# Fitting a nanobody to a response regulator receiver domain

The target, a response regulator receiver domain protein from Planctomycetota, presents a chemically mixed site. Its helices and loops place hydrophobic side chains beside charged ones and exposed backbone. A binder must cover the nonpolar surface while compensating any polar group that it strips of water.

Target sequence: MTKTLLDCGNCGPDFNSIRQMVKTNFGASVIQSHGTEDTLQILREKKIDLVTVNRKLDRDYTDGMEVIRAIKADPEVGSVPVMLVTNYEEHQEAAIKEGCVRGFGKLSVSDDSTRQLLEPFLANNQGQTDRQRKTQSNPQS

Starting nanobody: QVQLQESGGGLVQAGGSLRLSCAASGNKRGLNYMGWYRQAPGKEREFVAAISSGGDTNYADSVKGRFTISRDNAKNTVYLQMNSLKPEDTAVYYCASLTTGYWGQGTQVTVSS

Modelled complex:
């Protein structure tokens, strides 16, 4: 099954960087949201395997932690894994206290360490078998 | 905050089985998402399997159908049952808290042909 990431609050270039990275590494699909209301609506309507939330939302520059708190307080969707997108460790620690898993920063989107953080949530159980047979001889960096 | 202790590694012939254990202690929130990674000599560390506190699992394609992750929440222990082992499964296996990013010290698995 193809995995789906919901990316909340990143501007176009940053959203596209994340989308290309997860497509290349996992064959995963990415849906974009911009704040609390559209994020919760998508989570109720679609199977989402991981949510990434930008620390400063692209539309109104408010704190992405508000989106995280809203997700985690919702009894229907609160079990979804959520990562905060930030380069600062104290922000990651605060997100972990709110029930997130450790996230990554925009400066490290292409790093192998970021791929390793995402793999538990986005590795494709079905489609990877075909891709692995076709690309087994193409070692990564 | 979270302490992780792997055990159960060793030497086994190809086609054999091993069961790894990861005893975890510390903050319960840090145990919500647990996993196994492995690193072979000269290679990057790679994902093997993950399990949530609710029992949802995910596997790397290379181990799917051969490895099974499980947990016993009463014992705060995560297991990796490894069947049909191949020489390419030879690696140091690390237990990890995916929530906190903390890792155990690793346990060696060696599969001889």

Numbering runs sequentially along each chain, not by an antibody scheme. All structures and binding effects here come from computation, and none has been measured. The starting design has no reliably modelled pose, and each candidate is made from, and compared with, the best design so far.

## N58→D

N58→D, in CDR2, is disfavored by the calculation. A neutral amide becomes a carboxylate, which adds charge and cannot donate hydrogen bonds. Neither design has a dependable pose, so contacts cannot explain the result. The starting design stays.

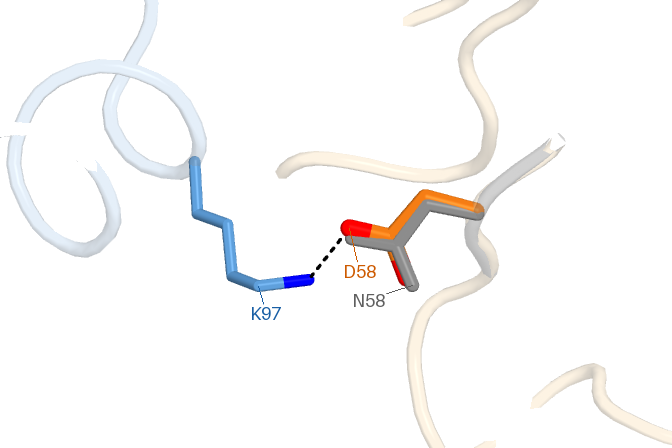
N58→D near target K97, with the old binder laid onto the new pose, the old side chain gray, the new one orange and target residues blue. Only one of the repeated predictions is pictured each time, with dashes for its possible hydrogen bonds; the description keeps to bonds found in a majority of the models.

## T99→K

With T99→K in CDR3, predicted affinity falls. A short, branched side chain gives way to a long, positive one, but the binder's placement remains uncertain and the cause is unclear. The edit is dropped.

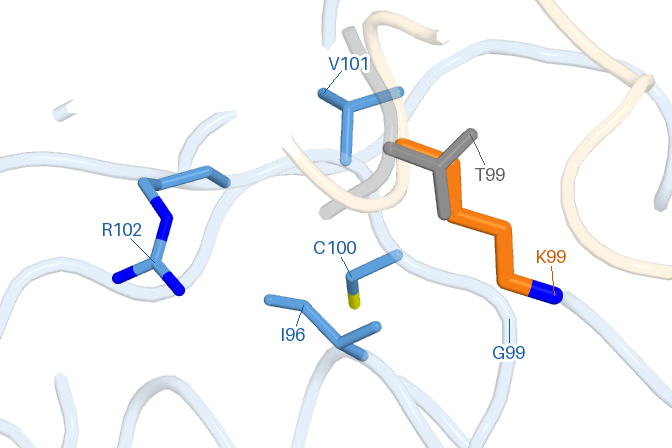
T99→K with target I96, G99, C100, V101 and R102.

## Y59→W

Y59→W, in CDR2, is predicted to stabilize the complex and is carried forward. A defined pose now emerges, in which the tryptophan just grazes target N125. An indole offers more surface than a phenol, although so light a contact hardly explains the gain.

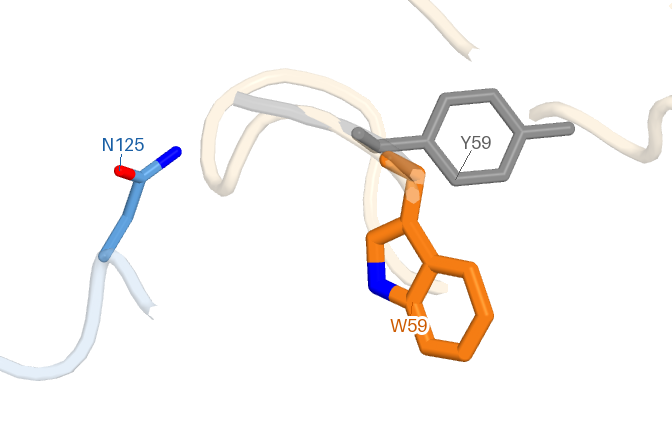
Y59→W beside target N125.

## Y33→L

Y33→L, in CDR1, underperforms severely in silico and is discarded. In the best design so far, binder Y33 packs against target P81, V101 and F121 while hydrogen bonding to K72 and the backbone of S79 and V80. Leucine is hydrophobic but has neither ring nor hydroxyl, which may be why no reliable pose survives.

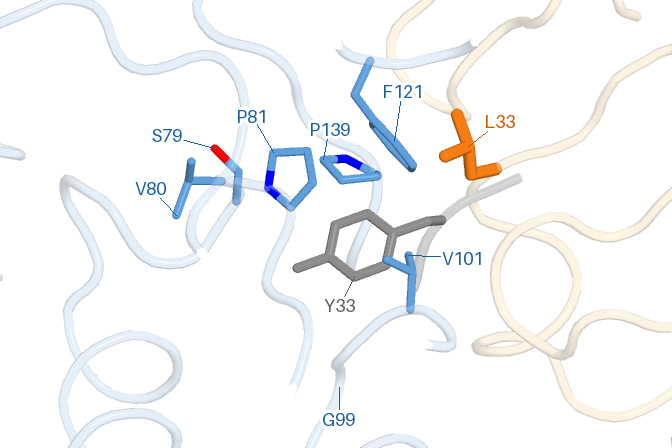
Y33→L with target S79, V80, P81, V101 and F121.

## Y33→T/L98→H

The Y33→T/L98→H candidate is far less likely to bind, by the model, and is not kept. Its pose is undefined. Threonine is probably too short to reach the tyrosine's partners, while histidine brings polarity where binder L98, in CDR3, rested on target P120 and F121. Either edit could contribute.

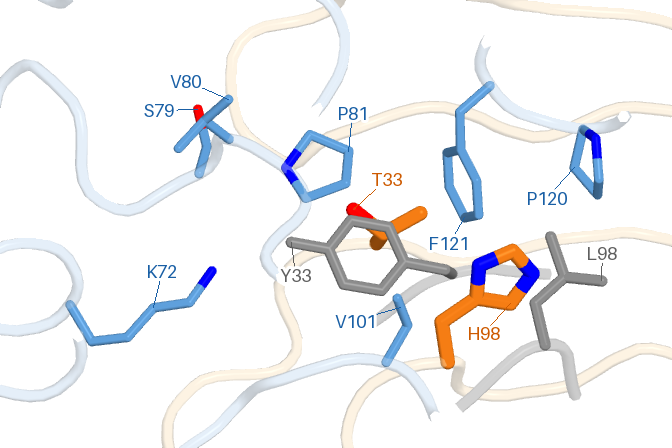
Y33→T/L98→H with target K72, P81, V101, P120 and F121.

## G30→L/N58→V

Predicted affinity rises with G30→L/N58→V, and both edits are carried forward. In CDR1, leucine brushes target I96, where glycine made no lasting contact. Valine gives up the asparagine's hydrogen bond to the backbone of target P120, but lies against both P120 and A123.

The binder also moves. Its Y37 and the backbone of its R45 gain hydrogen bonds to target Q116, and its W59 pairs backbone to backbone with target N125. Meanwhile, binder Y33 loses its bonds to target K72 and V80. The gain cannot be assigned to either edit alone.

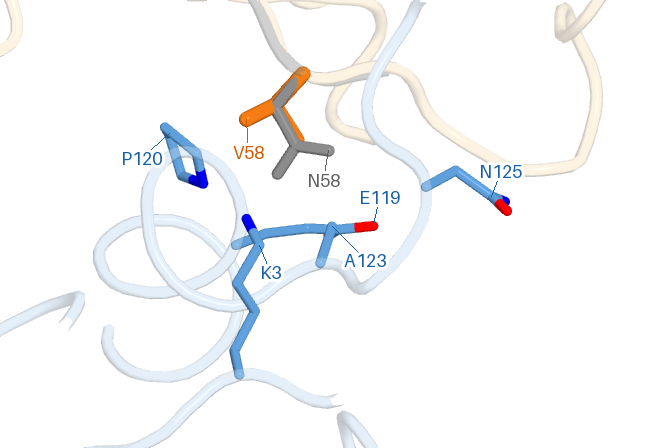
N58→V with target P120, A123 and N125, the old binder laid onto the new pose.

## R29→I/V58→N/G101→L

R29→I/V58→N/G101→L is strongly favored by the calculation and becomes the best design so far. In CDR1, isoleucine loses the arginine's hydrogen bond to the backbone of target I96, keeps contact with K97 and adds G99. The restored binder N58 hydrogen bonds to target N125 and the backbone of P120 and A123, a role well suited to an amide. In CDR3, leucine settles against target L117, whereas glycine only skimmed R102.

The pose shifts again, giving up the bonds recently gained by binder Y37, R45 and W59. Binder Y33 recovers target K72 and V80, and binder F47 meets target A123. Added nonpolar contact and better matched polar groups plausibly share the credit.

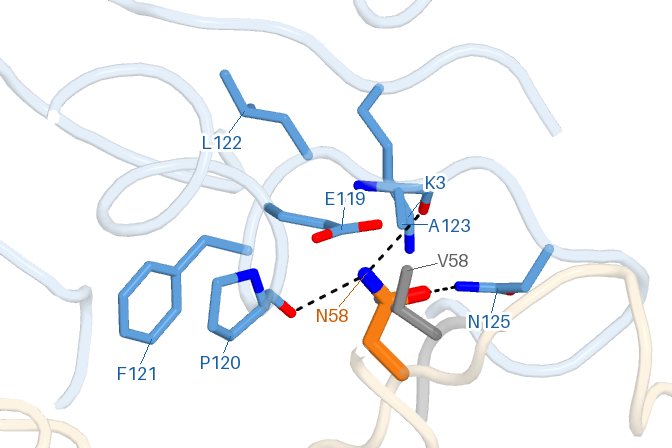
V58→N with target P120, F121, A123 and N125.

## I29→V/Y33→F/D56→N

The combination I29→V/Y33→F/D56→N is predicted to destabilize the complex and is set aside. Valine makes only glancing contact with target I96, K97 and G99. Phenylalanine preserves the ring's packing on target P81, V101 and F121 but loses the hydrogen bonds. Binder position 56, in CDR2, has no persistent contact before or after, so the missing hydroxyl and looser packing are the likelier causes.

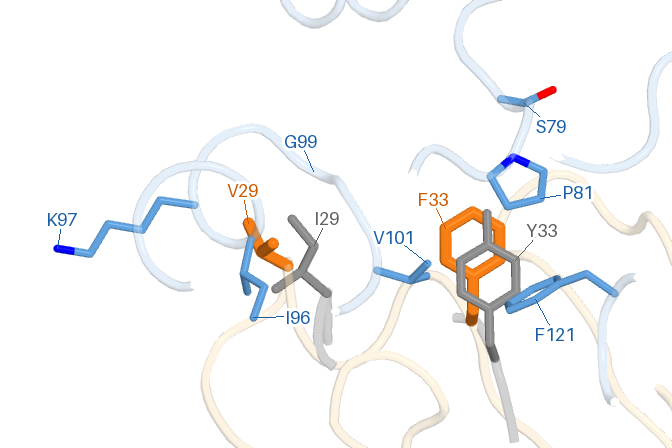
Y33→F and I29→V with target S79, P81, K97, G99, V101 and F121.

## D56→Y

Predicted affinity falls sharply with D56→Y, so aspartate stays. The tyrosine reaches target P81 and F121, where aspartate engaged nothing consistently, and the pose shifts. Binder N58 loses its bond to target A123, binder I29 trades target G99 for I96, and the backbone of binder W59 gains a bond to target N125. Since binder Y33 already covers P81 and F121, a second ring may crowd that patch. New contacts need not improve the fit.

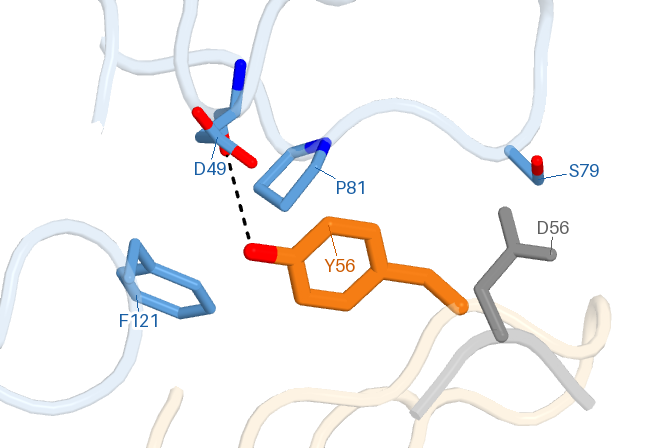
D56→Y with target D49, S79, P81 and F121, the old binder laid onto the new pose.

## Y33→T/W59→Y

Y33→T/W59→Y is heavily disfavored by the calculation, and neither edit is kept. The binder loses both the ring that lay on target P81, V101 and F121 and the indole that now rests against target N125. It can no longer be placed with confidence, and the two effects cannot be separated here.

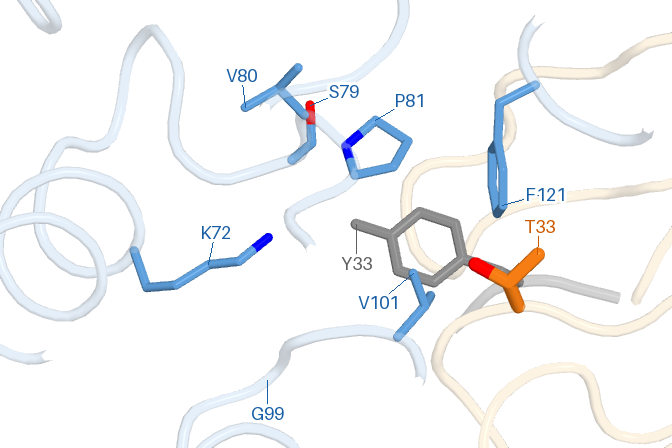
Y33→T with target K72, S79, V80, P81, V101 and F121.

## L30→W/Y33→M

By the model, L30→W/Y33→M is much less likely to bind, and it is rejected. No dependable pose remains. Flexible methionine probably cannot reproduce the tyrosine's flat face and hydrogen bonds, while tryptophan adds considerable bulk where leucine lightly touched target I96.

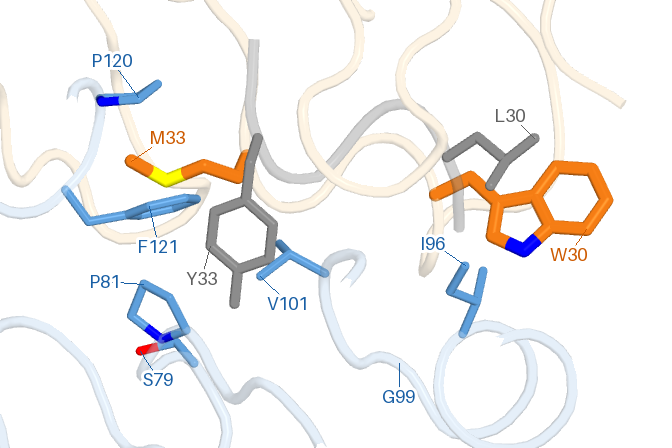
Y33→M and L30→W with target S79, P81, I96, V101 and F121.

## N58→M/L98→I

N58→M/L98→I is predicted to destabilize the complex greatly and is dropped. Isoleucine contacts target P120 and F121 as leucine did. Methionine joins it there, forfeiting the asparagine's hydrogen bonds to target P120, A123 and N125. As the pose shifts, binder Y33 loses its bonds to target K72 and V80, and binder F47 leaves target A123. Lost polar contacts are a plausible cause, though isoleucine's different branching may also matter.

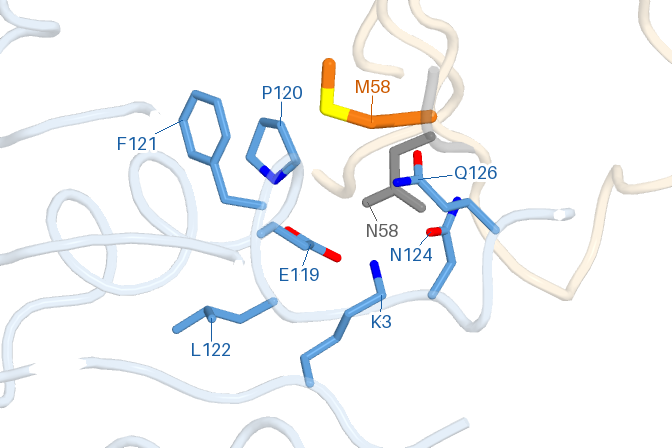
N58→M with target E119, P120, F121 and L122.

## T100→I

T100→I, in CDR3, leaves predicted affinity essentially unchanged and is not adopted. Threonine grazes target I96 and R102, and isoleucine grazes only I96. The position seems too peripheral for this change in polarity to count.

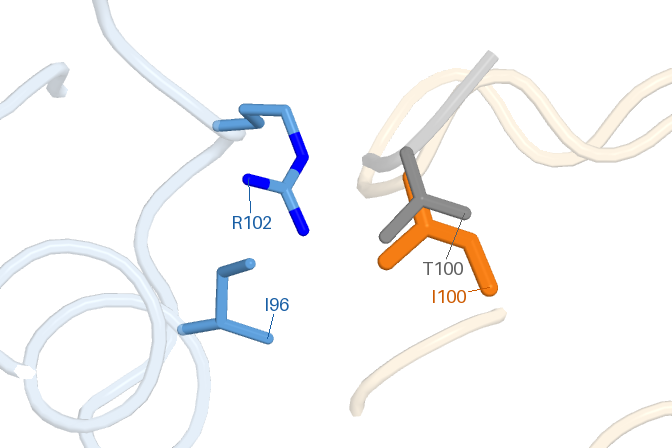
T100→I with target I96 and R102.

## Y33→H/N58→H/L101→F

In silico, Y33→H/N58→H/L101→F underperforms by a wide margin and is discarded. The pose becomes uncertain. Histidine can hydrogen bond, but its reach and geometry differ from those of tyrosine and asparagine, and phenylalanine enlarges the side chain that met target L117. No single edit can be blamed.

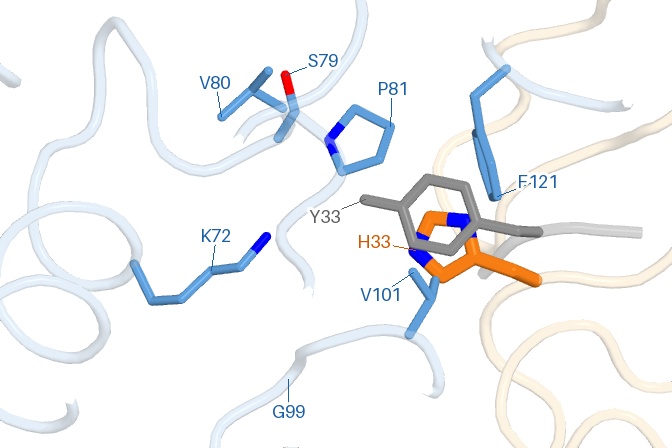
Y33→H with target K72, S79, V80, P81, V101 and F121.

## W59→Y

With the lone reversion W59→Y, predicted affinity falls steeply, so tryptophan stays. Its indole lies against target N125, whereas tyrosine holds no lasting contact and the binder shifts. Together with the earlier gain from Y59→W, this suggests that the larger ring helps seat CDR2 on the target loop.

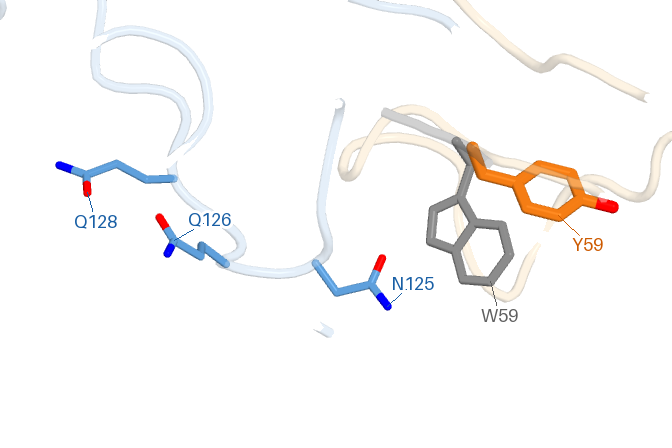
W59→Y with target N125, Q126 and Q128.

## The resulting design

The overall best is the R29→I/V58→N/G101→L candidate, which differs from the start by R29→I/G30→L/Y59→W/G101→L. It far outperforms the start in silico, and its interface is modelled with confidence.

Final nanobody: QVQLQESGGGLVQAGGSLRLSCAASGNKILLNYMGWYRQAPGKEREFVAAISSGGDTNWADSVKGRFTISRDNAKNTVYLQMNSLKPEDTAVYYCASLTTLYWGQGTQVTVSS

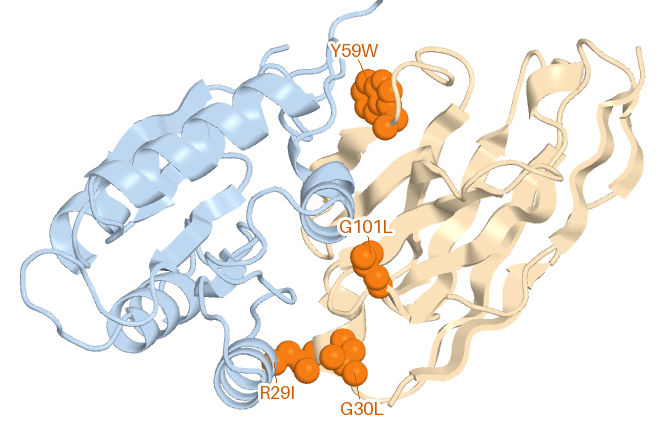
The whole final complex, with the target pale blue, the binder pale orange and side chains that differ from the start as orange spheres.

## What this target wants from a binder

The predictions favor tyrosine at binder position 33, combining ring packing on target P81, V101 and F121 with hydrogen bonds to K72 and nearby backbone. Every candidate that replaces it fares worse, and among them only the one with phenylalanine keeps a defined pose. At binder position 59, tryptophan is preferred over tyrosine. At 58, asparagine suits the target loop around A123 and N125, although valine also appears in an improved candidate.

Nonpolar contacts complete the modelled interface. Binder F47, A50 and L98 surround target P120, binder I29 meets target K97 and G99, and binder L101 covers target L117, though the separate worth of these contacts is untested. Binder T99 rests on target I96 and pairs backbone to backbone with R102. One possible strain remains, with binder E44 near the like charge of target D112.

The predictions argue against removing the tyrosine at binder position 33 or adding one at 56 and, on evidence from the starting design only, against aspartate at 58 or lysine at 99. They favor hydrophobic cover built around well-placed hydrogen bonds to the target's loops.